# Side-chain changes in a minibinder against a DUF1659 protein

The target was a DUF1659 domain-containing protein from the Bacillaceae. Its binding site combined a largely nonpolar helical face with neighbouring strands and loops. The starting binder was a helical miniprotein of 89 residues. None of these binders was made or assayed; structures and binding effects alike were predicted.

Target sequence: MAQSLIQQSQLRLVFEVGTDEAGKPMYRRKSFNNMKVTATPEQLLAVSQALASLQTYPLAQIERSDMHFITN

Starting binder: GEEEEERKAQAALAIKEFLEVFEPESIPEELAKVLERKNGDGYGTAKDKLNELISELLKTKDEEKKEEIIEELAELLVDIFYYLSLDDD

Backbone model:
């Protein structure tokens, strides 16, 4: 019987750090690995906003990435 | 000043929220990585200080002492994220 086991969860903060020569937004991503699988969207929003307030670039996006192993 | 106190309060909040969503053992590495691109020398020093403070936080049972450690973590976090604002590569 196959099972899906969560392996890793990552929090990503995407900051808008300027514009390129063509006028397109430039982004910088900071990733934090080994997030608890139990983290809720509310908790992730709170930590991301608190961290973003410590620096000047606008926080453009908050991302969560989960990887699962498929095993038997 | 008032701006500094607000920044420290936000950093203390960030530390507390980070502890809610990350395993304590991971926190020093993940926060120190903020310095990785711009200030390689700062990465190792920040990681060492974070390890020390997190380890002490996990060992103490005194709530007043815990809060003191969180304030020290907050000051370090302010310094770490200040360099993010200067990192324009």
């Amino acid at each position: 019987m196959a099972q899906s086991l969560i392996q890793q969860s990552q929090l990503r903060l995407v900051f808008e750090v300027g514009t390129d020569e063509a006028g397109k937004p430039m982004y910088r991503r900071k990733s934090f690995n080994n997030m608890k699988v139990t983290a809720t969207p509310e908790q992730l929003l709170a930590v991301s906003q608190a961290l973003a307030s410590l620096q000047t670039y606008p926080l453009a996006q908050i991302e969560r990435s989960d990887m699962h192993f498929i095993t038997n | 000043g008032e701006e500094e106190e607000e920044r420290k309060a936000q950093a203390a909040l960030a530390i507390k929220e980070f502890l809610e969503v990350f395993e304590p053992e991971s926190i020093p590495e993940e926060l120190a990585k903020v310095l990785e691109r711009k200030n390689g020398d700062g990465y190792g020093t920040a990681k060492d200080k974070l390890n020390e403070l997190i380890s002490e936080l996990l060992k103490t049972k005194d709530e007043e002492k815990k809060e003191e450690i969180i304030e020290e973590l907050a000051e370090l976090l302010v310094d770490i994220f200040y360099y993010l604002s200067l990192d324009d590569d």

The binder's first helix lay along the target's helix, placing Ala14 against target Ala50 and Leu51, and Phe18 against target Phe32, Val47 and Leu51. Binder Val21 made a backbone hydrogen bond with target Lys36, and the next residue, Phe22, rested on target Leu11 and Phe32 through Met35. From the binder's fourth helix, Leu77 and Phe81 covered target Leu54.

Each mutant was made from, and compared with, the best design so far, called the parent sequence. All changes were in the binder.

## 1. Glu17→Asn and Ser85→Tyr

When Glu17→Asn and Ser85→Tyr were introduced, the predicted verdict for binding was impairment. Asn17, in the first helix, kept the glutamate's packing on target Ala46 and Val47. In the fourth helix, where serine had only grazed the target, Tyr85 packed on target Gln55 and made a backbone hydrogen bond to target Arg28. Binder Glu23 and Glu30, however, lost their contacts with target Lys36 and Asn33, respectively. Neither change could be blamed individually.

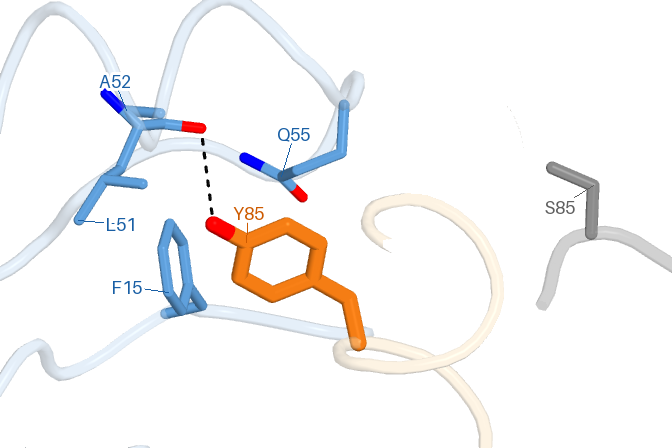
Ser85→Tyr near target Phe15, Leu51, Ala52 and Gln55, with the old binder overlaid on the new pose (old side chain gray, new one orange, target residues blue). Here and below, any dashes link polar atoms that lie close in one sampled model; a bond that most other predictions lack is treated as absent in the text.

## 2. Glu20→Gln and Leu84→Asp

After Glu20→Gln and Leu84→Asp, the predicted affinity for the target was lower. Position 20, in the first helix, remained at the fringe of target Lys36 and Gln43. Leu84 had packed on target Phe15, Lys30 and Gln55, whereas Asp84 found no lasting contact. A short, charged side chain plausibly suited that patch poorly, although its effect was not isolated.

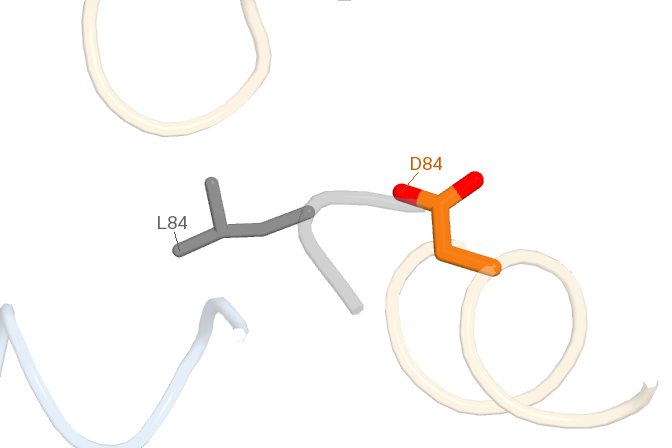
Leu84→Asp, with the old binder overlaid on the new pose and no target residue near enough to draw.

## 3. Arg37→Asp

Under Arg37→Asp, modelled binding was worse. The arginine, in a loop, had no persistent partner, while the aspartate formed salt bridges with target Arg28 and Lys30. Binder Glu30 also gained a hydrogen bond to target Asn34, but binder Leu84 left target Phe15 and Gln55. Exposed charges give up favorable hydration when they pair, so the new bridges may have been worth little.

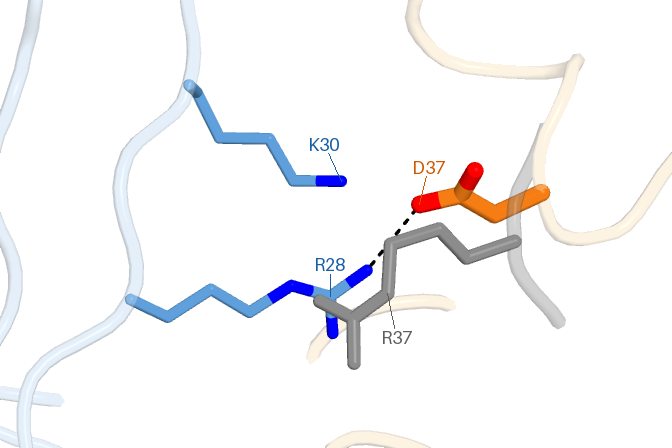
Arg37→Asp beside target Arg28 and Lys30.

## 4. Leu77→Met

Swapping in Leu77→Met left the mutant about as good a binder, by prediction. Both side chains packed from the fourth helix onto target Leu54, suggesting that either nonpolar residue sufficed. New hydrogen bonds, from binder Arg7 to the backbone of target Leu54 and from the backbone of binder Leu84 to target Arg28, brought no clear advantage. The parent sequence was retained.

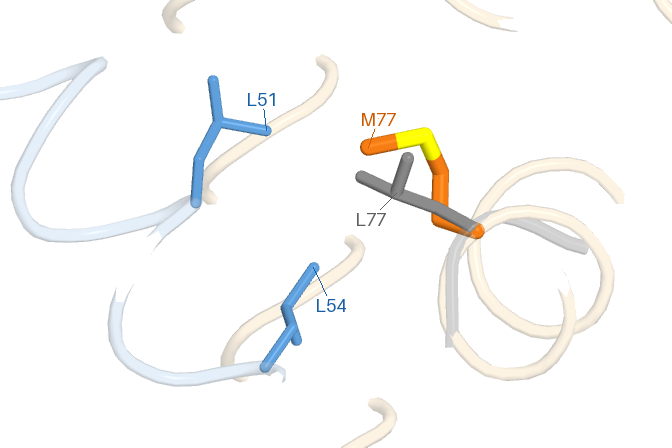
Leu77→Met beside target Leu51 and Leu54.

## 5. Ala14→Lys and Glu17→Lys

The computed effect of Ala14→Lys and Glu17→Lys on binding was a large reduction. Lys14 still touched target Ala50, but exchanged target Leu51 for Leu54 and hydrogen-bonded to target Ser53. Lys17 kept target Ala46 but lost Val47, and binder Phe18 parted from target Phe32. Long, charged side chains probably fitted badly between the two helices, though the pair could not be separated.

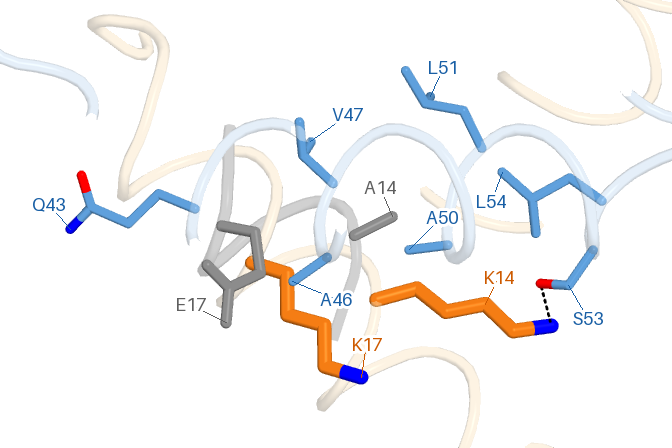
Ala14→Lys and Glu17→Lys facing target Ala46, Val47, Ala50, Leu51, Ser53 and Leu54.

## 6. Glu30→Arg

After Glu30→Arg, the mutant showed a loss in predicted affinity relative to the parent sequence. From the second helix, arginine preserved the glutamate's packing on target Phe32 and Asn33 and its hydrogen bond to the latter's backbone. These contacts did not explain the loss. Positive charge may have been unwelcome near the target's lysines, and binder Leu84 again left target Phe15 and Gln55.

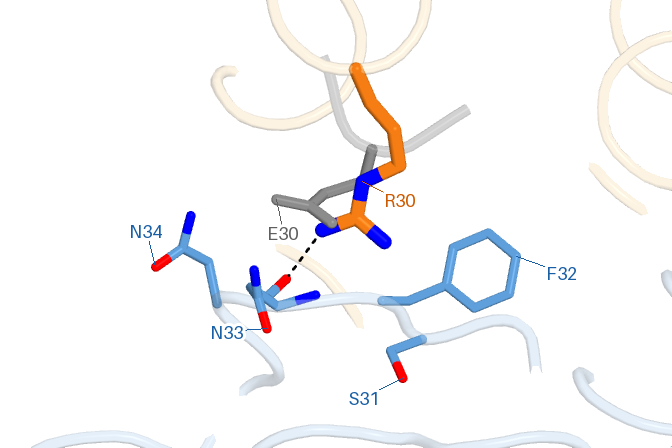
Glu30→Arg beside target Ser31, Phe32, Asn33 and Asn34.

## 7. Arg7→Ile and Glu30→Tyr

With Arg7→Ile and Glu30→Tyr, the computed verdict was impaired binding. Ile7, in the first helix, only brushed target Leu54, as arginine had. Tyr30 retained the contacts with target Phe32 and Asn33. Elsewhere, binder Glu23 lost target Lys36 and binder Leu84 lost target Phe15 and Gln55. Nothing at either changed position clearly accounted for the result.

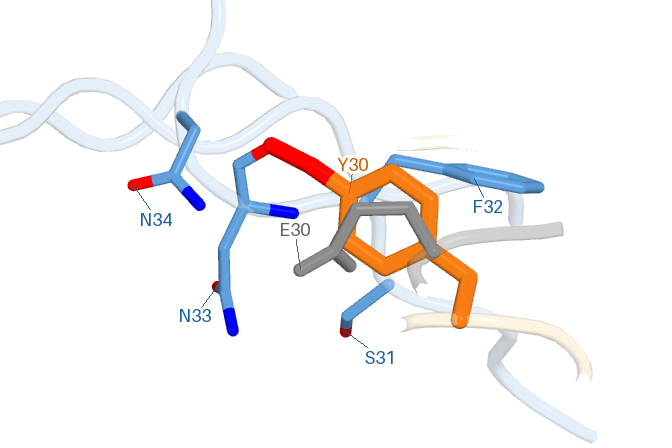
Glu30→Tyr beside target Ser31, Phe32, Asn33 and Asn34.

## 8. Ala11→Lys and Glu20→Asp

After Ala11→Lys and Glu20→Asp, the expected affinity was lower. Ala11 had packed from the first helix on target Leu54, but the lysine scarcely touched it, and nearby binder Ala14 lost target Leu51. Asp20 remained marginal to target Lys36 and Gln43. A small residue at 11 may have let the helices sit closer, but the aspartate could also have contributed.

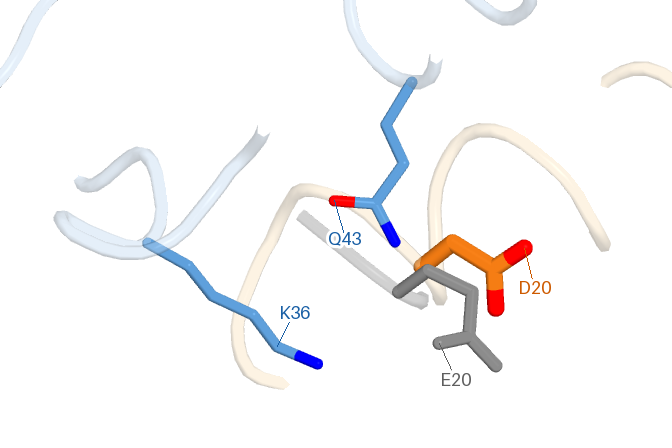
Glu20→Asp near target Lys36 and Gln43.

## 9. Arg7→Trp

Under Arg7→Trp, predicted binding was worse. Tryptophan packed on target Leu54, which arginine had only skimmed. Meanwhile, binder Ala14 lost target Leu51, and binder Leu84 lost target Phe15 and Gln55. The large ring may have gained its contact at the expense of the fit further along the helix.

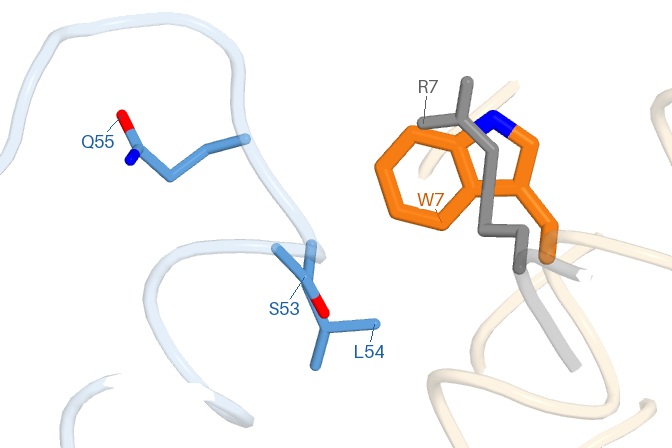
Arg7→Trp beside target Ser53, Leu54 and Gln55.

## 10. Leu31→Glu

Swapping in Leu31→Glu gave a weaker predicted binder. The leucine, in the second helix, had lightly touched target Phe32; the glutamate held no contact, and the pose shifted. Binder Phe81 reached target Leu13 and Phe15, but binder Phe22 lost target Leu11, Phe32 and Asn33. A nonpolar residue at 31 may have helped position the binder against the target's strand.

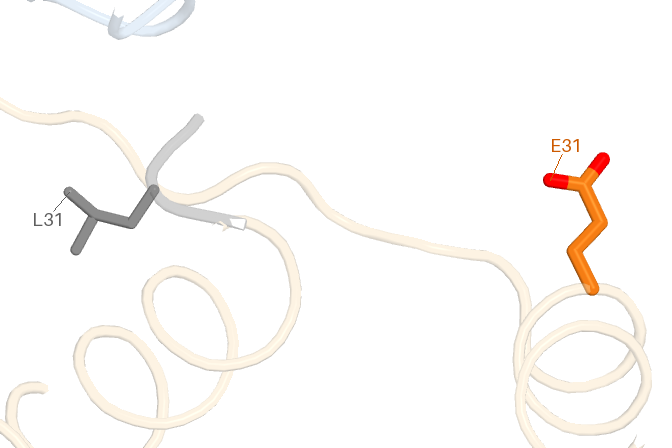
Leu31→Glu, with the old binder overlaid on the new pose and no target residue within drawing range.

## 11. Glu20→Trp

The modelled effect of Glu20→Trp, judged against the parent sequence, was a large reduction in binding. Tryptophan packed on target Gln43, where glutamate had made only glancing contact, and binder Leu84 lost target Phe15 and Gln55. A bulky ring was perhaps ill suited to this polar rim, but the contacts did not explain so great a loss.

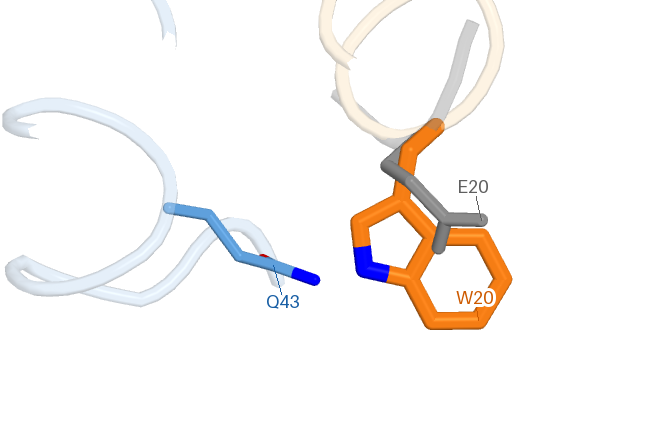
Glu20→Trp beside target Gln43.

## 12. Glu30→Thr and Leu84→Asn

After Glu30→Thr and Leu84→Asn, the mutant showed a loss in computed affinity. The shorter Thr30 kept its packing on target Phe32 and its hydrogen bond to the backbone of target Asn33, but no longer packed on that asparagine. Asn84 gave up the leucine's contacts and merely brushed target Arg28. Either change could have mattered, though as with Asp84, a small polar residue covered little of the target.

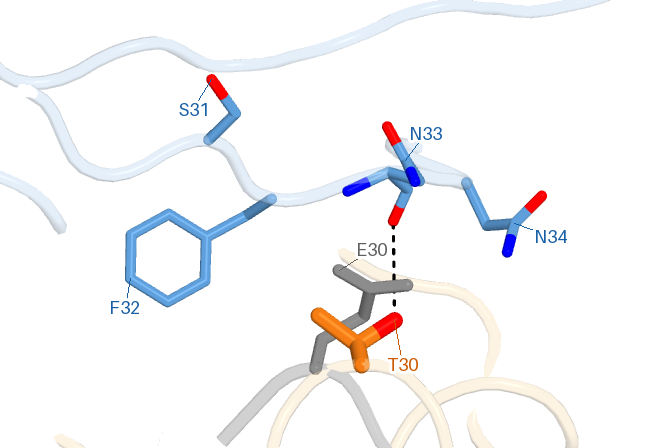
Glu30→Thr beside target Ser31, Phe32, Asn33 and Asn34.

## 13. Glu30→Tyr and Arg37→Tyr

When Glu30→Tyr and Arg37→Tyr were introduced, the predicted verdict was impairment. Tyr30 packed on target Phe32 but, unlike in mutant 7, lost both the packing and the hydrogen bond at target Asn33. Tyr37, like arginine, had no stable partner. The results so far were consistent with a preference for glutamate at 30, although only Arg30 had been tried alone.

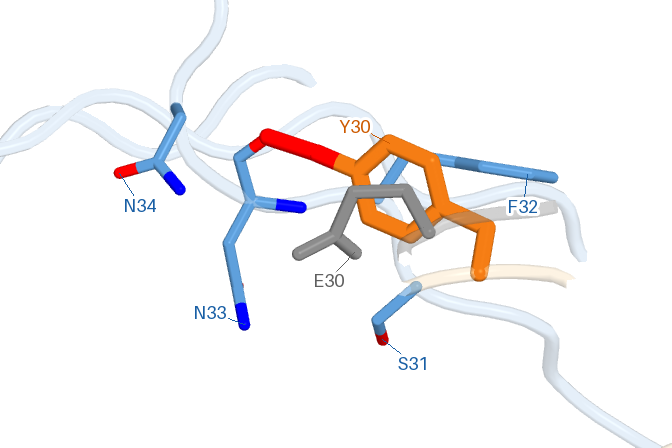
Glu30→Tyr near target Ser31, Phe32, Asn33 and Asn34.

## 14. Ser26→Asn

After Ser26→Asn, the predicted affinity was about the same. The longer side chain, in the second helix, turned a faint contact with target Asn34 into packing, while binder Phe22 lost target Asn33. Gain and loss may have cancelled, and the parent sequence was kept.

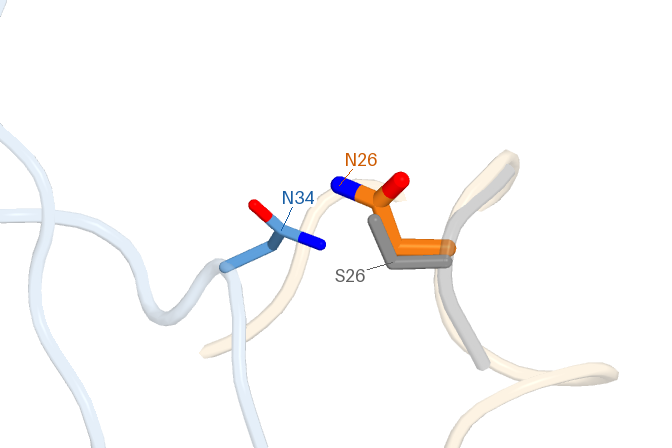
Ser26→Asn beside target Asn34.

## 15. Phe22→Tyr

Under Phe22→Tyr, computed binding was worse. Tyrosine retained target Asn34 and Met35 but lost the phenylalanine's packing on target Leu11, Phe32 and Asn33. New backbone hydrogen bonds, from binder Glu20 to target Lys36 and from binder Glu23 to target Asn34, did not compensate. The added hydroxyl probably kept the ring out of a nonpolar recess.

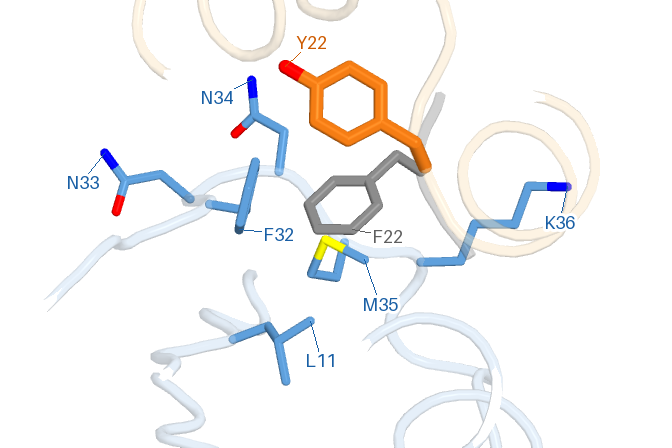
Phe22→Tyr among target Leu11, Phe32, Asn33, Asn34, Met35 and Lys36.

## 16. Leu31→Phe and Gly44→Asn

Swapping in Leu31→Phe and Gly44→Asn gave a stronger predicted binder. Phe31 packed on target Phe32, which leucine had hardly reached. Position 44, in the third helix, had no consistent target contact before or after. Binder Leu86 and Asp88 gained hydrogen bonds to target Arg28 and Arg29, respectively.

Aromatic packing was a plausible benefit, but asparagine might also have steadied the helix, so neither change could claim the credit. Binder Leu84 lost target Phe15 and Gln55 here too, a warning against blaming earlier declines on that loss alone. This mutant became the parent sequence, carrying both changes forward.

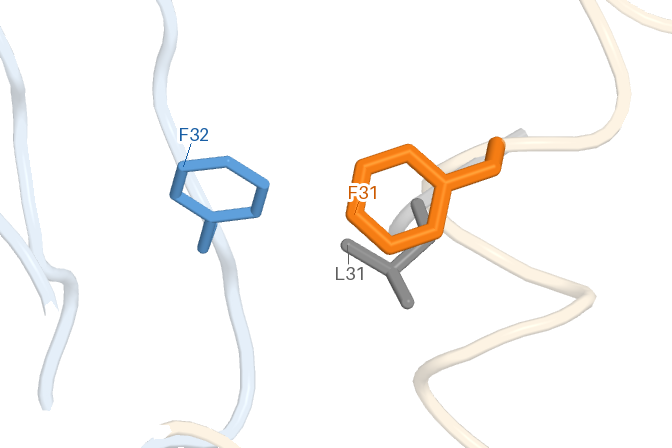
Leu31→Phe beside target Phe32.

## 17. Glu17→Leu

The predicted effect of Glu17→Leu, judged against the new parent sequence, was an improvement in binding. Leucine packed on target Ala46 and Val47 just as glutamate had, but presumably matched their nonpolar surface better. That reading also fitted the poorer mutants containing Asn17 or Lys17.

Binder Gln10, Glu23 and Val34 picked up contacts with target Ser53, Lys36 and Lys30, respectively. Binder Phe31 lost its packing on target Phe32, and the new hydrogen bonds of binder Leu86 and Asp88 disappeared, so the improvement did not rest on them. Leu17 was kept.

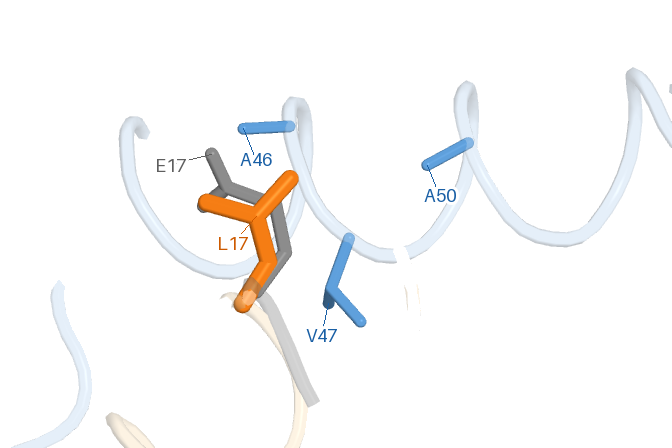
Glu17→Leu facing target Ala46, Val47 and Ala50.

## What the target wanted from a binder

The best design was mutant 17, which combined Glu17→Leu, Leu31→Phe and Gly44→Asn. It was predicted to bind far better than the starting binder, and its interface was modelled with confidence.

Final binder: GEEEEERKAQAALAIKLFLEVFEPESIPEEFAKVLERKNGDGYNTAKDKLNELISELLKTKDEEKKEEIIEELAELLVDIFYYLSLDDD

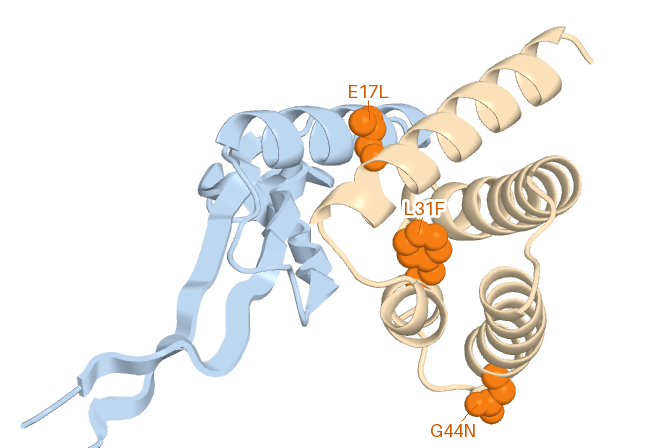
The final complex, with the target pale blue, the binder pale orange and the side chains that differ from the start as orange spheres.

The predictions favored a nonpolar face against the target's helix from Ala46 to Leu54. On the binder, this meant small residues at 11 and 14, leucine at 17, and leucine or methionine at 77, alongside the unvaried Phe18, Val21 and Phe81. Against the target's strands, they favored phenylalanine over tyrosine at binder position 22, glutamate at 30, a large nonpolar residue at 31 and, more tentatively, leucine at 84. Polar contacts lined the edges, including salt bridges from binder Glu36 to target Lys30 and from binder Asp88 to target Arg28, though these positions were never varied.

The predictions disfavored tryptophan at binder positions 7 and 20, positive charge at 30, and negative charge at 31 or 37. Lysines along the helical face fared poorly too, albeit only in paired changes. An added contact was not enough for a predicted gain; the clearest single improvement kept the same partners and matched their chemistry.